A nanobody against an RNA-binding protein

The starting design was a 126-residue nanobody that sat with its long CDR3 spread across helices, strands and loops of its target, an RNA-binding protein or one domain of it. Both the structures and the changes in binding described here were computed, not measured. Residues are numbered sequentially along each chain, not by an antibody scheme.

Target: MATLTLPLKSEYFEAIKQGEKREEFRLVTPYWRKRLEGRCYDSIELTCGYPKRDDLSRRLKRPWKGYRITTLTHPHFGDEPVQVYAINVEQ

Starting design: QVQLQESGGGLVQAGGSLRLSCAASGNISSILLVGWYRQAPGKERELVASISNRGSTYYADSVKGRFTISRDNAKNTVYLQMNSLKPEDTAVYYCAANLPEEFTFSLNYSVYFPYWGQGTQVTVSS

The binder's CDR1 and CDR2 gathered around a target loop carrying P75, H76, F77 and E80. In CDR3, F103 rested against target L27 and F77, and T104 hydrogen-bonded to the target strand at E24 and F25. Binder residues 105 to 112 covered a neighbouring surface that included target K9, Y12, E20, K21 and H74.

The first mutant, S50K in CDR2, greatly reduced predicted binding. The serine had hydrogen-bonded to target H76, and with lysine the nanobody could not be placed reliably. A long, charged side chain probably did not fit where a small hydroxyl had met the histidine.

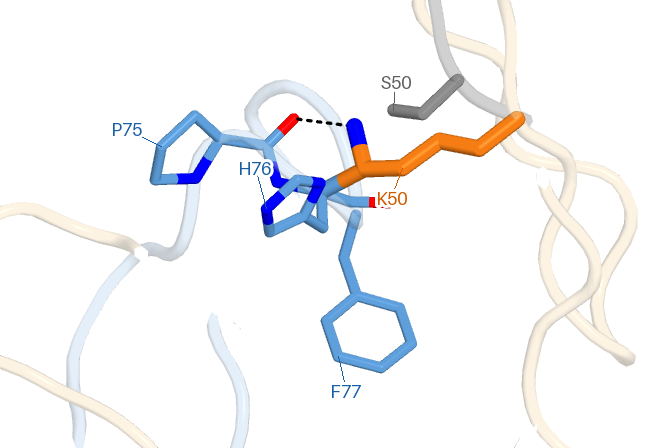
S50K beside target P75, H76 and F77, with the old side chain in gray, the new one in orange and target residues in blue. These views use one predicted model apiece and draw its polar contacts as dashes; the text counts only contacts that most of the models share.

S56I, also in CDR2, sharply reduced predicted binding. S56 had lain against target F77 and hydrogen-bonded to E80. The mutant had no dependable pose, but isoleucine adds branched bulk and removes the hydroxyl, and either could have mattered.

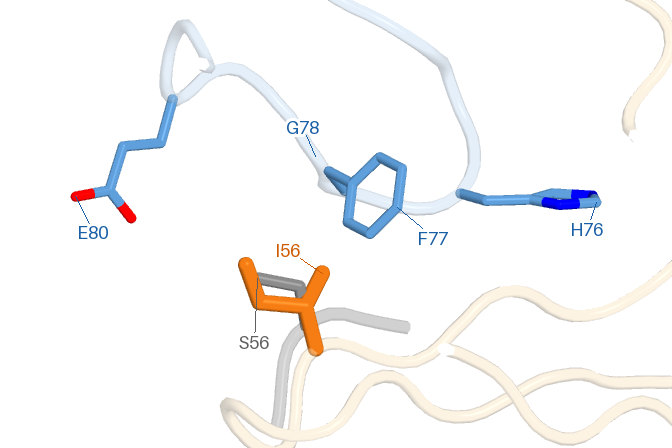
S56I with target H76, F77, G78 and E80.

With R54Y/E101L, predicted binding was far lower. Binder R54 had formed a salt bridge with target E80, while E101 in CDR3 had packed against target Y31 and made a backbone hydrogen bond to W32. No clear pose emerged. Tyrosine cannot replace the arginine's charge, although the cost could not be assigned to either mutation.

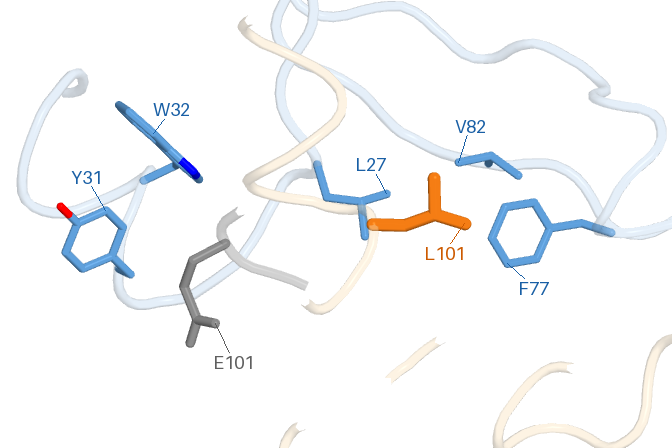
E101L laid onto the earlier design's pose, near target L27, Y31, W32 and F77.

S56T/L107Y reduced predicted binding and left the pose uncertain. Threonine kept a hydroxyl but added a methyl where serine had met target F77 and E80. Tyrosine put a larger ring where the CDR3 leucine had rested on target E20 and K21. Crowding at either site was possible.

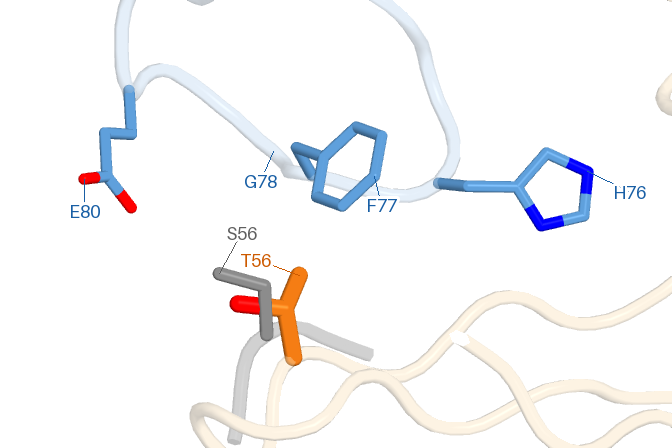
S56T next to target H76, F77, G78 and E80.

The CDR3 mutant P100M/F103L/F113R showed a large reduction in predicted binding. P100 had only grazed target L27 and T29, and F113 had brushed H76, whereas F103 had packed against L27 and F77. Removing a rigid proline and two aromatic rings may have reshaped the binder's loop, but there was no reliable pose to confirm this.

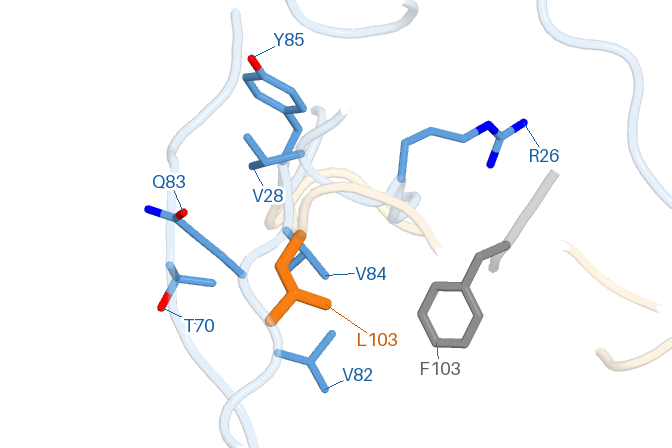
F103L overlaid on the earlier design's pose, with target R26, V28, T70 and V82 to Y85.

Predicted binding was also much reduced by L33V/R54Y, for which the model found no convincing placement. Valine shortened a CDR1 side chain that had reached target H76 and F77, and tyrosine again removed the charge facing E80. Both mutants containing R54Y fared badly, which suggested that the salt bridge mattered, though R54Y was never tested alone.

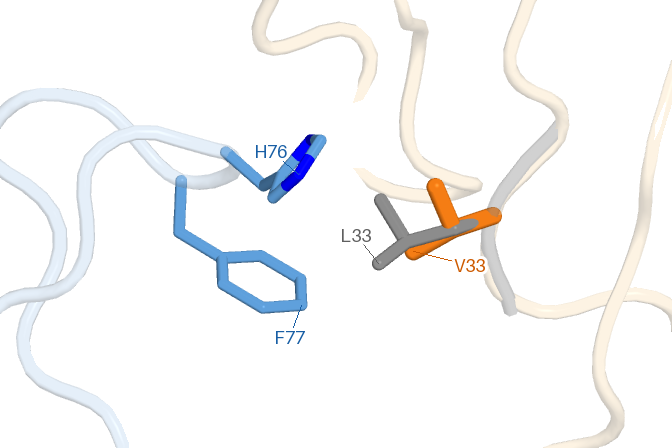
L33V laid onto the earlier design's pose beside target H76 and F77.

Y109D in CDR3 reduced predicted binding severely. The tyrosine had packed against target H74 and made a backbone hydrogen bond to it. The new contacts could not be established, but a short, charged aspartate was presumably a poor substitute for the ring's broad surface.

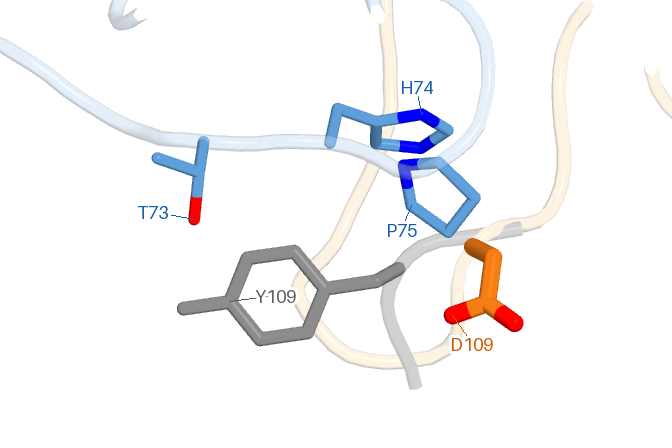
Y109D with target T73, H74 and P75.

S106W in CDR3 improved predicted binding. Serine had touched target Y12 and made a backbone hydrogen bond to it. Tryptophan gave up that bond but spread across Y12, A15, E20 and K21, so it probably helped by burying more surface. Binder F103 also gained contact with target H74, and binder Y109 with P75. This mutant became the best design so far.

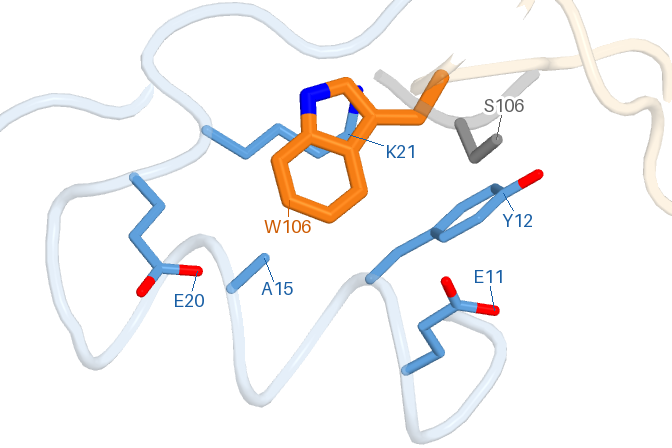
S106W among target E11, Y12, A15, E20 and K21.

Adding F105L to that design reduced predicted binding. Leucine kept the backbone hydrogen bond to target K21 and the packing against F25, but no longer reached L72 or H74. Its neighbour W106 shifted from target E20 and K21 toward E11, while binder L107 picked up A15 and K21. The smaller residue seemed to disturb the way the tryptophan sat.

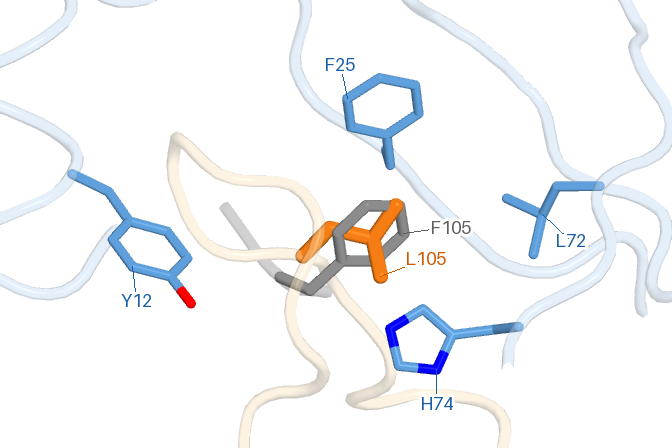
F105L with target Y12, F25, L72 and H74.

W106S/S110R, which restored the original serine and placed an arginine further along CDR3, strongly reduced predicted binding. Position 106 kept only its contact with target Y12, and binder F103 lost H74. R110 made the same backbone hydrogen bond to Y12 that S110 had, so it apparently offered nothing to offset the lost packing.

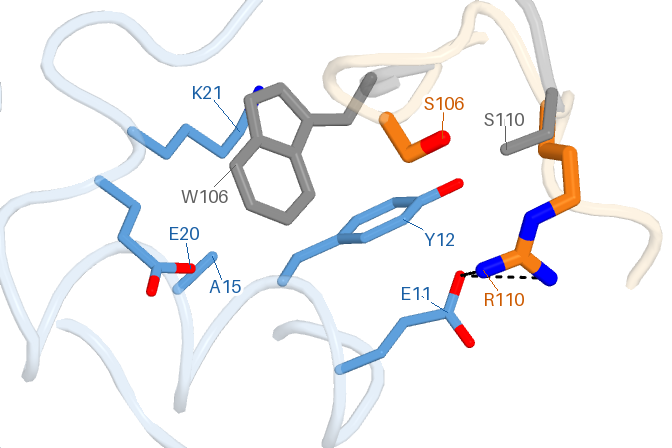
W106S/S110R with target E11, Y12, A15, E20 and K21.

For S56W/V111R, predicted binding was greatly reduced and no trustworthy pose remained. In the best design so far, S56 had lain against target F77 and V111 against H76. Both replacements were much larger and may have crowded that loop. Every mutant that enlarged position 56 had lost ground, although only S56I tested the position alone.

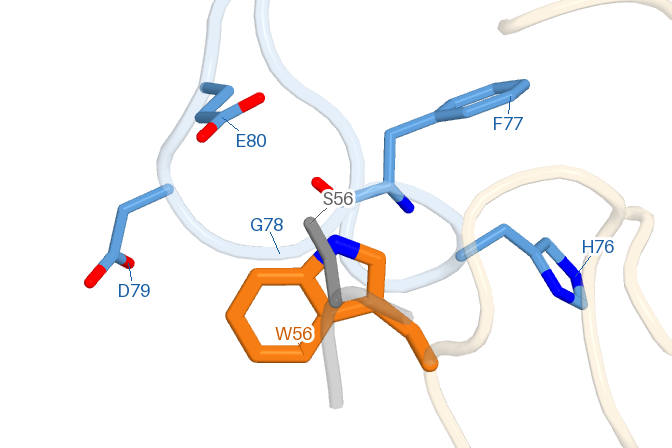
S56W beside the target loop from H76 to E80.

F105L/W106S/S110R greatly improved predicted binding. L105 kept target F25 and the backbone bond to K21 while giving up L72 and H74. S106 touched only Y12, and R110 lost the backbone bond to Y12, merely skimming that residue and H74. Elsewhere, binder T104 gained a hydrogen bond to target R26 and L107 settled onto E20 and K21, while binder F103 lost its packing with H74, and Y109 with H74 and P75.

These same mutations had reduced predicted binding when split between two mutants. F105L was the only difference from W106S/S110R, so leucine helped in that setting despite hurting alongside W106 and S110. The combination may have let CDR3 seat differently, though the contacts hardly explained the size of the gain. This became the best design so far, differing from the start by F105L/S110R.

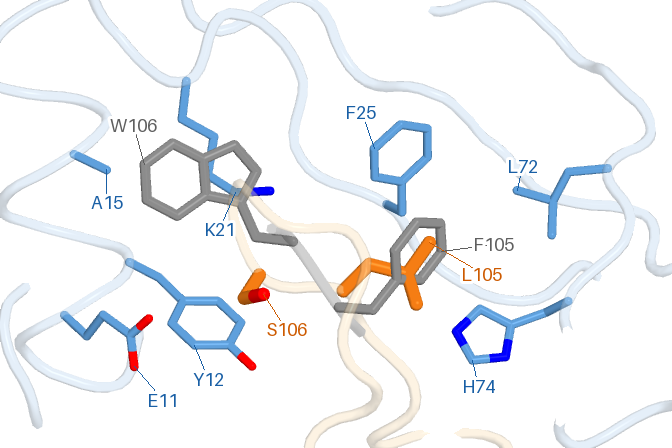
F105L and W106S with target Y12, A15, K21, F25, L72 and H74.

On that background, Y112D in CDR3 reduced predicted binding. Tyrosine had packed against target K9 and Y12. Aspartate formed a salt bridge with K9 and a hydrogen bond to Y12, which it still touched. These polar contacts may not have repaid the loss of the ring and the cost of stripping water from a charge, at least in this setting.

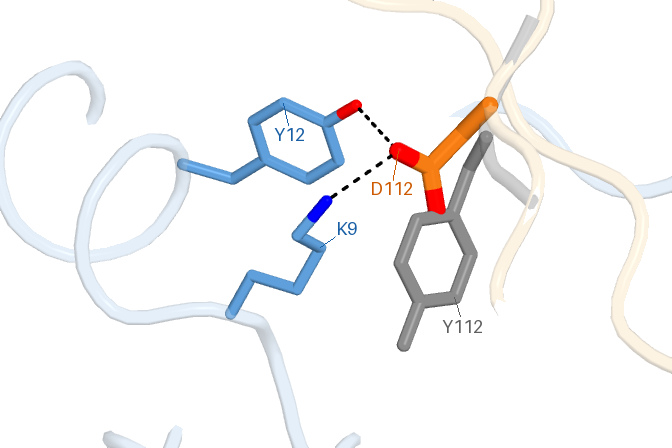
Y112D with target K9 and Y12.

With N98L/Y112D, predicted binding improved. D112 again replaced the tyrosine's packing with a salt bridge to target K9 and a hydrogen bond to Y12, and it now lay near the like charge of E11. Position 98 in CDR3 made no lasting target contact as either residue. Yet N98L was all that separated this mutant from Y112D alone, so it presumably acted indirectly, perhaps by supporting the loop's shape. Both mutations were carried forward in the best design so far.

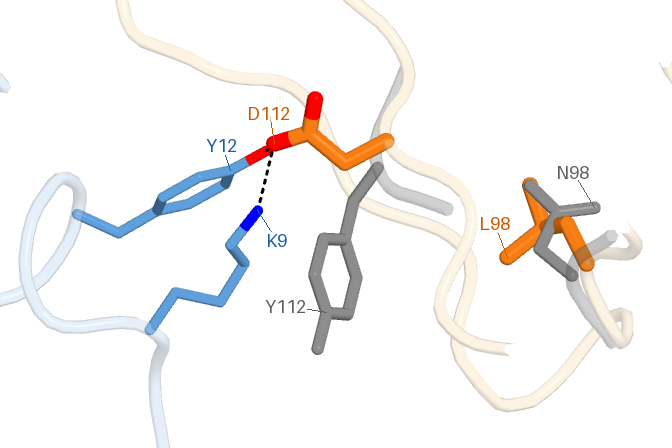
N98L/Y112D with target K9 and Y12.

L107F brought a large reduction in predicted binding. Leucine had packed against target E20 and K21, whereas phenylalanine kept only K21. The flat, rigid ring probably fitted the carbon stems of those charged side chains less well.

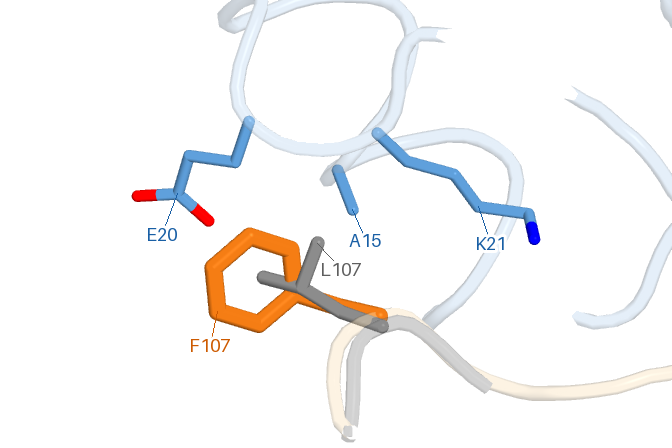
L107F beside target A15, E20 and K21.

Predicted binding was heavily reduced by Y58N/T104S. N58 in CDR2 still touched target P75, and S104 kept the threonine's contact with Y12 and its hydrogen bonds to E24, R26 and the F25 backbone. Binder Y109 lost target F25, while S106, L107 and D112 gained contacts with target Y12, A15 and K9, respectively. The contacts did not explain the loss, though both smaller side chains may have filled their sites less completely.

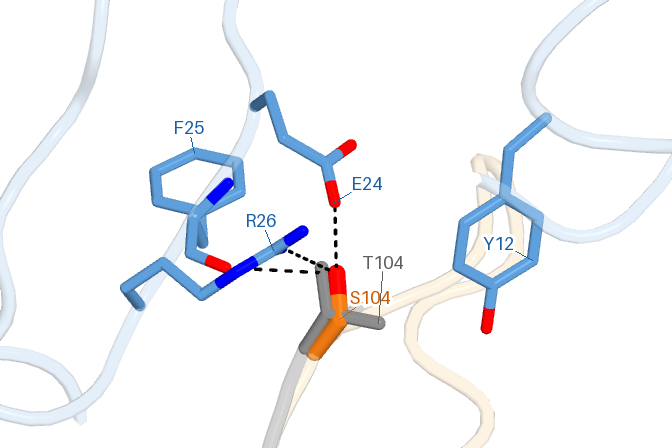
T104S with target Y12, E24, F25 and R26.

S52T/R110Y reduced predicted binding by a wide margin. In CDR2, T52 kept target F77 and added a hydrogen bond to E80, but nearby S56 lost both its packing against F77 and its bond to that residue's backbone. In the best design so far, R110 had formed a salt bridge with target E11, whereas tyrosine only brushed H74. Binder D112 was no longer close to E11, but any relief was apparently outweighed by the lost bridge, the disturbed CDR2 or both.

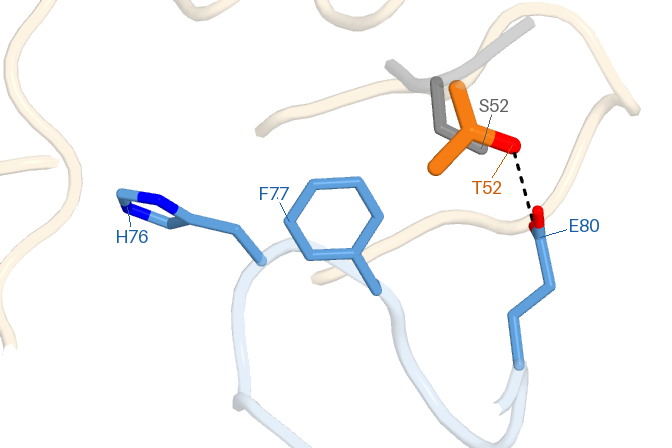
S52T with target H76, F77 and E80.

The best design overall carried N98L/F105L/S110R/Y112D, all in CDR3. Its predicted binding was greatly improved over the start, and its interface was modelled with confidence.

Final design: QVQLQESGGGLVQAGGSLRLSCAASGNISSILLVGWYRQAPGKERELVASISNRGSTYYADSVKGRFTISRDNAKNTVYLQMNSLKPEDTAVYYCAALLPEEFTLSLNYRVDFPYWGQGTQVTVSS

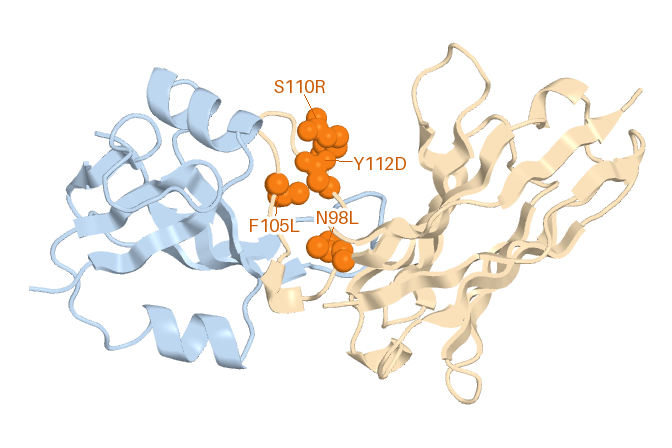
The whole final complex, with the target in pale blue, the binder in pale orange and the side chains that differ from the start as orange spheres.

Around the target loop from H74 to E80, the predictions favored the binder's original side chains: small serines at 50, 52 and 56, hydrophobic L33, F103 and V111, aromatic Y58 and Y109, and R54 opposite target E80. The clearest things to avoid were lysine at 50, isoleucine at 56 and aspartate at 109. The other preferences there rested on combined mutants and were less certain.

Across the adjoining surface, the predictions favored binder T104 hydrogen-bonding to the target strand at E24 to R26, and leucine over phenylalanine at 107 against target E20 and K21. They also favored complementary charges, with binder R110 facing target E11 and binder D112 facing target K9, but only in the right company. R110 paid off together with L105 and S106, and D112 together with L98, so those groups are best kept intact.